Biochemist: What is the starting design, and how does it sit? The target is a lysozyme inhibitor from Bosea, or possibly one domain of it, and the binder is an 89-residue minibinder.

Target: MSVRRLSFAIAGALALMLTAPASAQAPNGGGRYLHDMLKQPTYREAWTRMVGKLGPREAWLKADQLSGPGGPSTIVTVGGQTFERVDTCKRHDCGDNRFYALFSPDGSEALGVLIQPGNIRFFGQPSEAQQRALVGP

Starting binder: QEISEEDVTDLMRILVQLFAENSPPSARRDALRAAKRKAQSSNPIVKAAAEQLLEAVRTGDNEKAIRRLFREMERVKRRLRRRARRRGR

Predicted complex (target, then binder):
């Protein structure tokens, strides 16, 4: 007979009543693609705000012009906060035109880094720890 | 003398923090310090990559060299990840 097991069972029943799922919109476990994420208005707005006004060399980053390959997203942790990390590139020129991004868990904020010849630039003012996570892991 | 994935990722981060046009001064200083530490690595690949980054800082406009180094580090990282998956790690 173990008194520890009986105490555990009582505590578990109360937790269900107190854990309202309103904040249960944690980011998914990754594995989704930037194109599909940007179909969601919150993600599209965050992306558009992050990239801002773009010159001709960066125009491929406009949400409606993204057509390069990227991998499925991964979940990364920065300072105890989770982010959804994605990458993309300029179609037909991925070796010279790469972009990495982090989305906040609810998709309301985006951060990024562009890597082009003569044009390496952060978007969204990532912290040093977020800068590390952008190039991964 | 195989470079670790951690070292490659560190070198890629250092490169971006050194050469992004809008990198904060504190991030540039920290990246410069990190590059100097990597240049003392016992791994000759890590050492050589770090020395290239330090040379690019010293000489200024090296956009082609910086791009080439970043592309090579990306290729190495992908290769290391493929090898780790085949080994079951």
């Amino acid at each position: 007979m173990s008194v520890r097991r009986l105490s555990f069972a009582i505590a578990g029943a109360l937790a269900l009543m107190l854990t309202a799922p309103a904040s249960a919109q944690a980011p998914n476990g990754g594995g989704r693609y930037l194109h599909d994420m940007l179909k969601q208005p919150t993600y599209r707005e965050a992306w558009t705000r992050m990239v801002g006004k773009l010159g001709p060399r960066e125009a491929w980053l406009k949400a409606d012009q993204l057509s390069g390959p990227g991998g499925p997203s991964t979940i990364v942790t920065v300072g105890g906060q989770t982010f959804e990390r994605v990458d993309t590139c300029k179609r037909h020129d991925c070796g010279d035109n790469r972009f990495y991004a982090l989305f906040s868990p609810d998709g309301s904020e985006a951060l990024g880094v562009l890597i082009q010849p003569g044009n390496i630039r952060f978007f969204g003012q990532p912290s040093e720890a977020q800068q590390r996570a952008l190039v991964g892991p | 003398q195989e470079i670790s994935e951690e070292d490659v990722t560190d070198l890629m981060r250092i490169l971006v923090q050194l050469f992004a046009e809008n990198s904060p001064p504190s991030a540039r200083r920290d990246a410069l310090r990190a590059a100097k530490r990597k240049a003392q690595s016992s791994n000759p690949i890590v050492k050589a990559a770090a020395e290239q980054l330090l040379e690019a800082v010293r000489t200024g406009d090296n956009e082609k060299a910086i791009r080439r180094l970043f592309r090579e580090m990306e290729r190495v990282k992908r290769r290391l990840r493929r090898r780790a998956r085949r080994r079951g790690r």

Structural biologist: The binder's first helix lies against target I115, F122, Q131 and R132. The following loop runs along the target strand from I120 to F122, and the fourth helix meets target D96, R98 and their neighbours. All the structures and outcomes here are computed, so each verdict reflects a prediction and not a measurement.

Biochemist: Let's compare each binder substitution with the best design so far, the template. What does K77L do in the fourth helix?

Structural biologist: Predicted affinity decreases sharply. The lysine hydrogen-bonds to the backbone of target V135, while leucine finds no lasting partner. A hydrocarbon side chain cannot supply that bond, though this alone may not explain so large a loss.

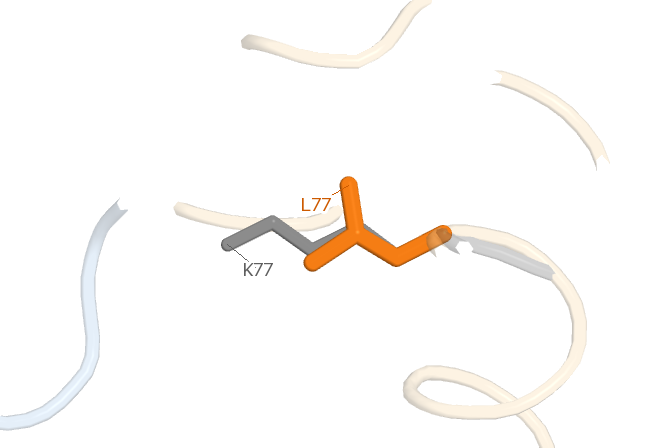
K77L, with the old side chain gray and the new one orange; target residues, blue in close-ups, are too distant to appear here. Here and below, any dashes link polar atoms that lie close in one sampled model; some don't hold up in repeat predictions, and the text doesn't count them.

Biochemist: And R71K, on the same helix?

Structural biologist: It is predicted to be neutral. Both residues rest against target G95 and form a salt bridge with target D96, so either positive side chain seems to serve. The template keeps R71.

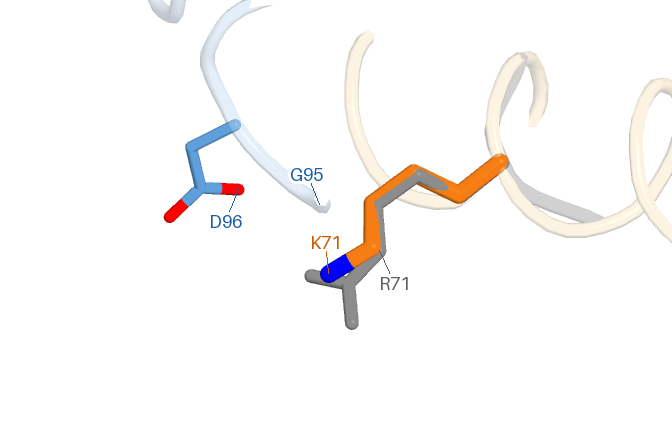
R71K beside target G95 and D96.

Biochemist: What about D30P in the second helix?

Structural biologist: That is a predicted gain, and it becomes the template. The aspartate sits near target E128, and proline, which makes no persistent contact itself, probably relieves the repulsion. Binder Q17 now hydrogen-bonds to that glutamate, and binder R13 to the backbone of target R132 and G136. Some contacts go, including the bond from binder K77 to target V135, so that bond appears dispensable here.

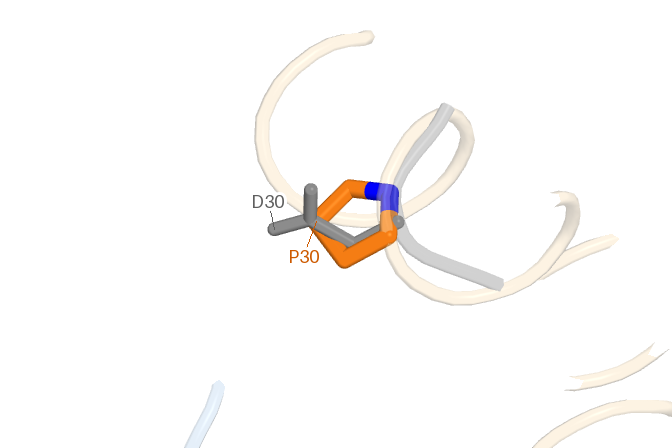
D30P, with no target residue near enough to be drawn.

Biochemist: How does E63Q fare, early in the fourth helix?

Structural biologist: Predicted affinity is about unchanged, and E63 stays. Glutamine lies against target G118 just as glutamate does, suggesting that the negative charge matters little.

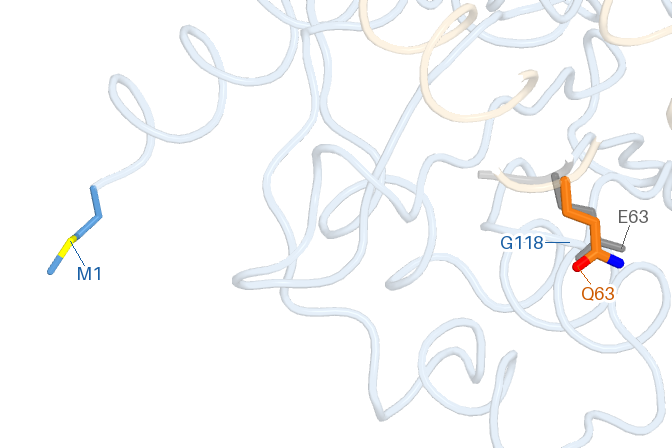
E63Q with target M1 and G118.

Biochemist: What happens with A20E, in the loop after the first helix?

Structural biologist: It brings a large predicted loss, so alanine stays. A20 nestles against target I120 and F122, whereas glutamate lies against target R121. The binder shifts, and its R13 loses the backbone bonds to target R132 and G136. This template seems unable to fit the larger, charged side chain without disturbing other contacts.

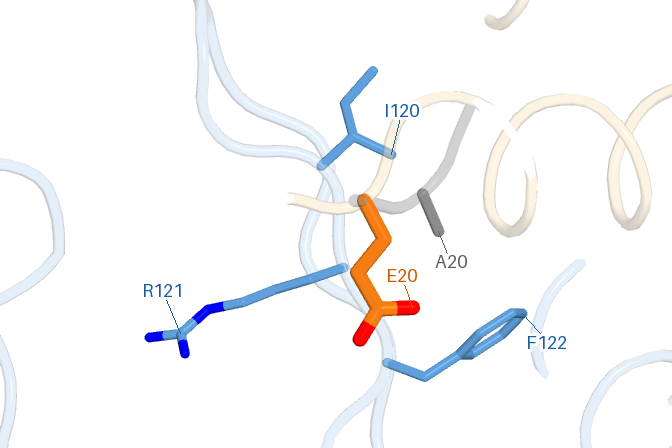
A20E beside target I120, R121 and F122.

Biochemist: And N22V, in that same loop?

Structural biologist: It is predicted to be strongly deleterious and is dropped. Asparagine touches target F122 and hydrogen-bonds to its backbone, a bond that valine's side chain cannot make. The variant has no reliable modelled placement, so that explanation is inferred from the template alone.

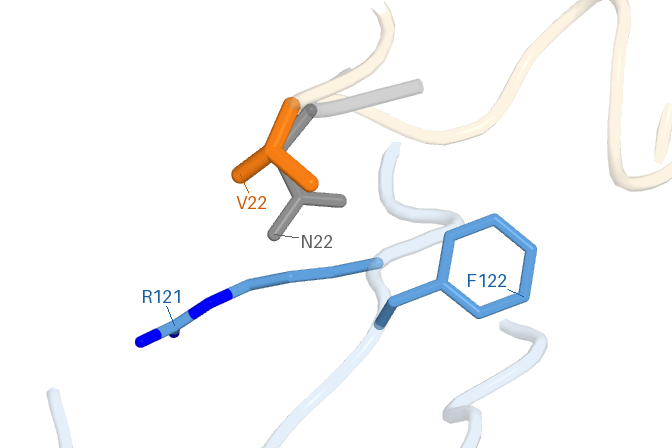
N22V laid onto the template's pose, with target R121 and F122.

Biochemist: What does R13L do in the first helix?

Structural biologist: Predicted affinity increases, and L13 joins P30 in the template. Arginine makes backbone hydrogen bonds but also holds its positive charge close to target R132. Leucine instead lies against target Q131 and R132. The pose shifts, bringing binder E5 onto target P137 and binder T9 onto target R132 and G136. Less repulsion and the new packing plausibly outweigh the lost bonds.

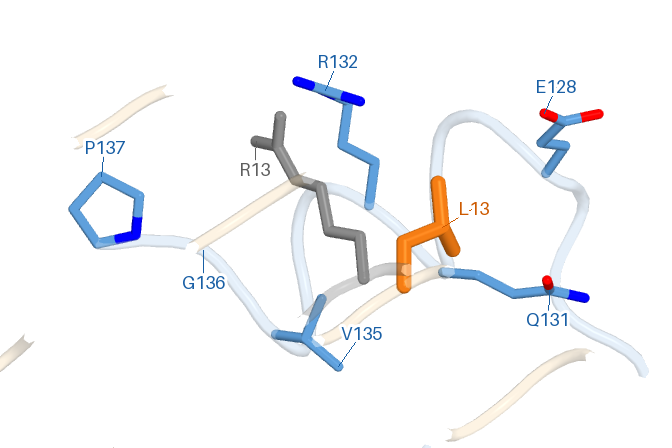
R13L among target E128, Q131, R132, V135, G136 and P137.

Biochemist: How does N22V behave on this template?

Structural biologist: Again there is a large predicted loss, and N22 remains. Valine gives up both the packing and the backbone bond at target F122, and holds no consistent contact of its own. That supports a role for the asparagine's polar amide.

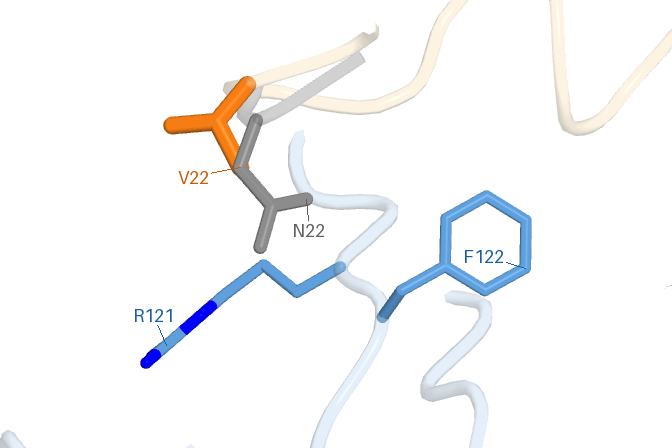
N22V near target R121 and F122.

Biochemist: What comes of E63S in the fourth helix?

Structural biologist: It is predicted to be beneficial and is carried forward. Glutamate touches target P117 and G118, while serine touches only the proline. Binder N62 gains a hydrogen bond to the backbone of target G118, and binder L15 reaches target I115 and I120, although binder R71, E74 and K77 each lose a polar contact. Since glutamine here is neutral on an earlier template, smaller size may matter more than charge, letting the helix settle against this target loop.

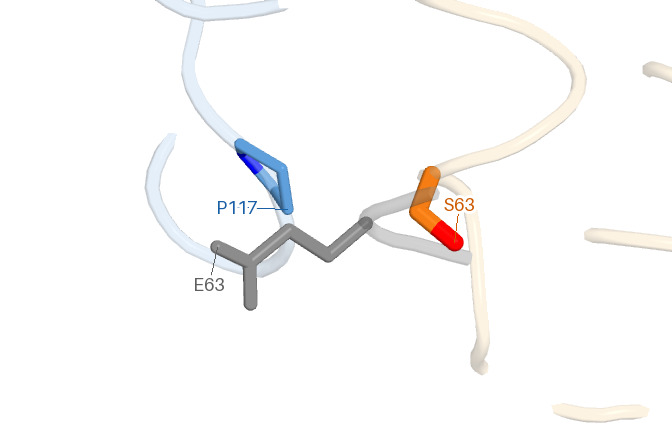
E63S beside target P117.

Biochemist: And L13V, back in the first helix?

Structural biologist: This round is predicted to be neutral, leaving L13 in place. Valine still meets target R132 but no longer target Q131, and binder V16 loses touch with target V135. Both side chains are uncharged, which fits the idea that avoiding repulsion is what counts.

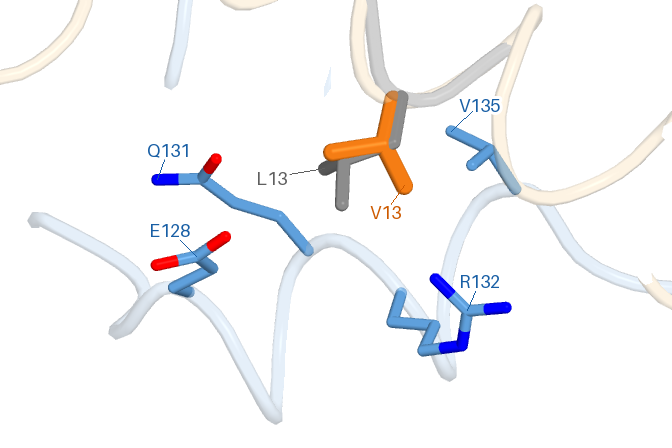
L13V with target E128, Q131, R132 and V135.

Biochemist: What about F70Y, which adds a hydroxyl in the fourth helix?

Structural biologist: Predicted affinity holds about level, and F70 stays. Phenylalanine lies against target G95, D96, R98 and I115; of these, tyrosine keeps G95 and R98. Binder I66 also trades target D96 and Q116 for I120, so this patch seems to tolerate some repacking around an aromatic ring.

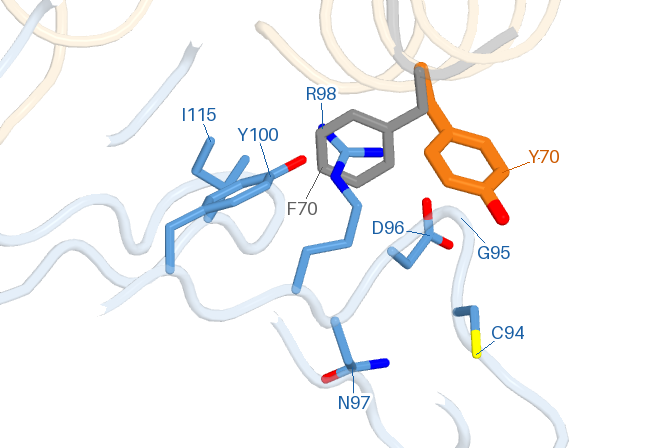
F70Y with target C94 through R98, Y100 and I115.

Biochemist: How does E5I do, near the start of the first helix?

Structural biologist: There is no appreciable predicted gain or loss, so E5 is kept. Either side chain rests on target P137, and making that contact more hydrophobic apparently adds little.

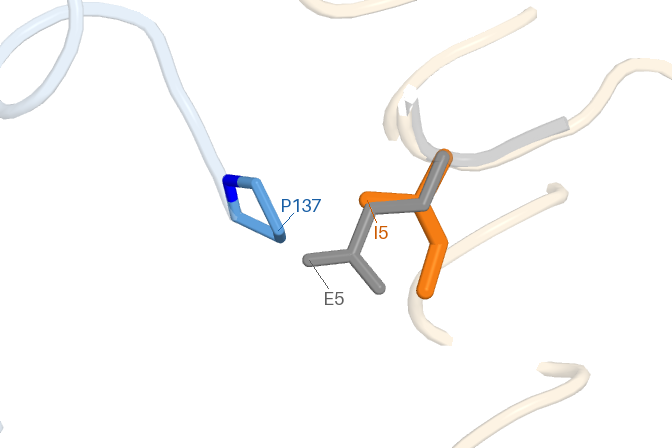
E5I beside target P137.

Biochemist: And L15N, further along that helix?

Structural biologist: It is predicted to be neutral, and the template keeps leucine. L15 sits against target I115 and I120, which asparagine only grazes, while binder M12 picks up target Y100. That contact may compensate, or position 15 may simply contribute little.

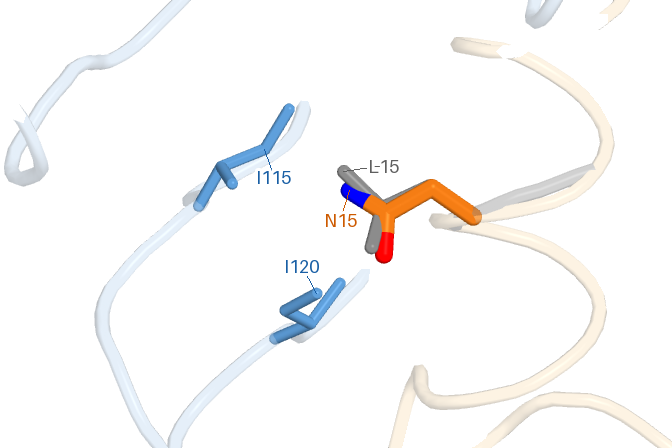
L15N with target I115 and I120.

Biochemist: What does N62H do in the fourth helix?

Structural biologist: Predicted affinity hardly moves, so N62 stays. Histidine preserves the hydrogen bond to the backbone of target G118 and adds packing against that glycine and target I120. Either polar side chain seems adequate, with no evident reward for the extra contact.

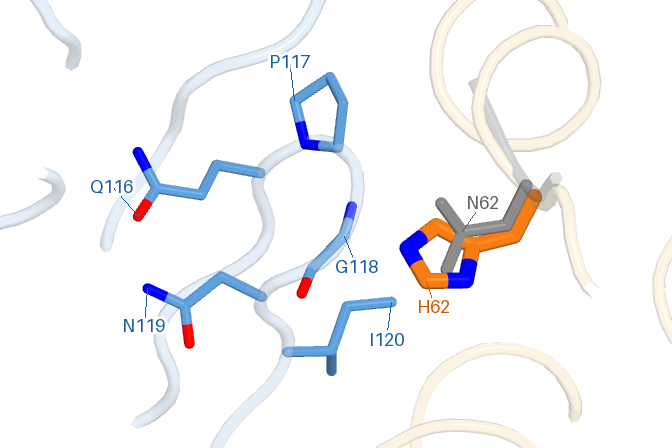
N62H beside target Q116 through I120.

Biochemist: What about E21W, in the loop after the first helix?

Structural biologist: That is predicted to be neutral and is not kept. Tryptophan loses the salt bridge to target R121 but still lies against it, and adds a hydrogen bond to target N119. The backbone-to-backbone bond with target I120 survives.

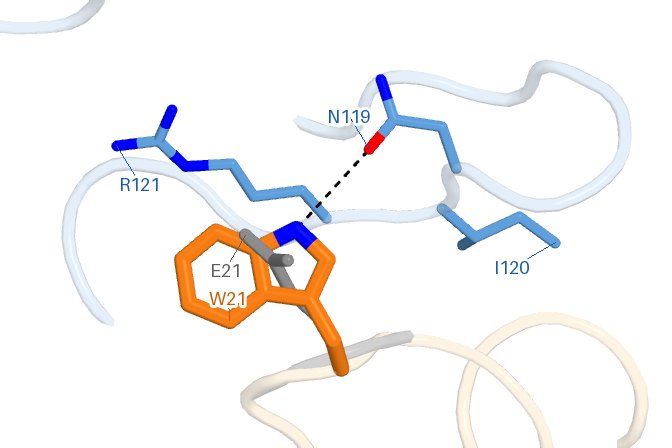
E21W with target N119, I120 and R121.

Biochemist: And a small residue there, E21S?

Structural biologist: Predicted affinity is again about the same, and E21 stays. Serine loses both the packing and the salt bridge with target R121, keeping only the backbone bond to target I120. Three very different residues share that bond, suggesting that the main chain does the work here.

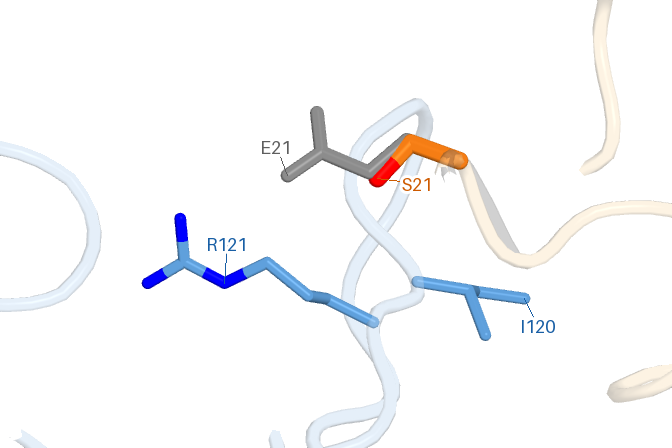
E21S beside target I120 and R121.

Biochemist: How does N22Y fare next door?

Structural biologist: Predicted affinity decreases, and the template is unchanged. Tyrosine replaces neither of the asparagine's interactions with target F122 and finds no stable alternative. Binder E21 also loses its salt bridge to target R121. Its hydroxyl probably lies too far out to stand in for a short amide.

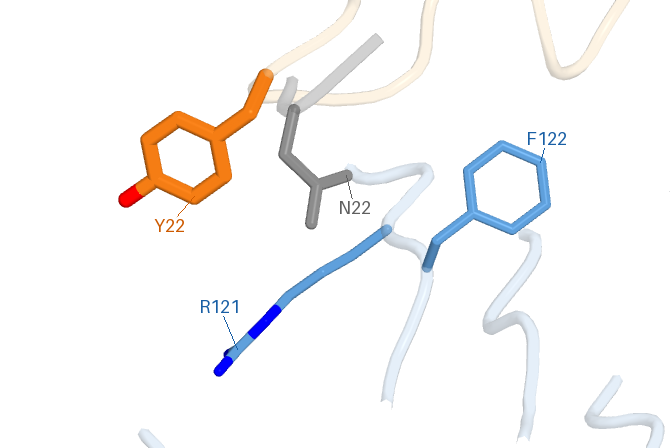
N22Y near target R121 and F122.

Biochemist: What does the loop substitution A20E do on the current template?

Structural biologist: Here it is predicted to be neutral, and A20 is retained. Glutamate keeps alanine's contacts with target I120 and F122, adds target R121, and hydrogen-bonds to the backbone of target F122, while binder N22 loses its hold on that residue. Glutamate may be taking over the asparagine's role. Given the large predicted loss on the earlier template, its effect seems to depend on how the rest of the binder sits.

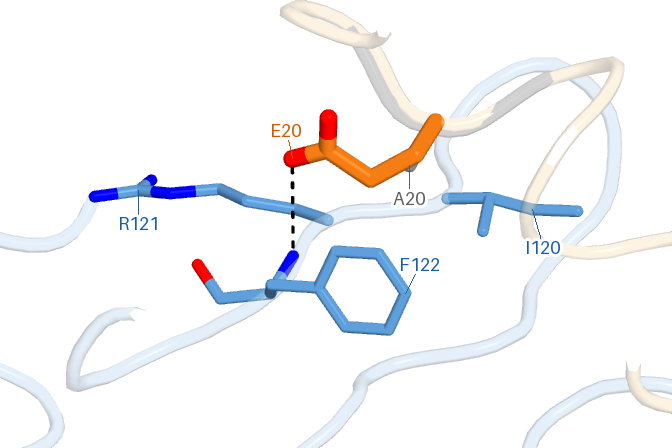
A20E with target I120, R121 and F122.

Biochemist: Which design is best overall?

Structural biologist: The template carrying D30P, R13L and E63S. It shows a large predicted gain over the start, and its interface is modelled with confidence.

Final binder: QEISEEDVTDLMLILVQLFAENSPPSARRPALRAAKRKAQSSNPIVKAAAEQLLEAVRTGDNSKAIRRLFREMERVKRRLRRRARRRGR

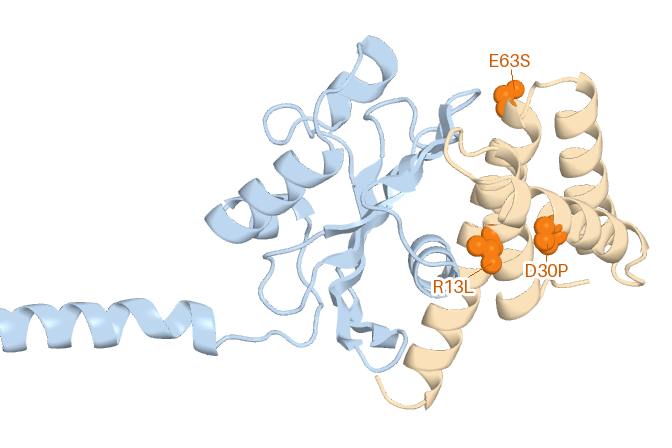
The whole final complex, with the target pale blue, the binder pale orange and the side chains that differ from the start as orange spheres.

Biochemist: So what does this target want from a binder?

Structural biologist: The predictions favor a hydrophobic centre with hydrogen bonds to the target backbone alongside it. Binder V16, F19, A20, I66 and F70 cover the patch around target I115, I120 and F122, though the roles of V16, F19 and I66 rest on modelled contacts alone. The binder loop holds the target strand through the main chain at position 21 and an asparagine at 22.

Elsewhere on the binder, they favor an uncharged aliphatic residue at 13, a small one such as serine at 63, and proline over aspartate at 30. Lysine is preferred to leucine at 77, and in the final model it forms a salt bridge with target D87. Binder positions 5, 15, 21, 62, 70 and 71 tolerate the substitutions tried.

For predicted affinity, avoid like charges facing target E128 and R132, avoid valine or tyrosine at binder position 22, and be cautious with glutamate at binder position 20, where the cost depends on the template.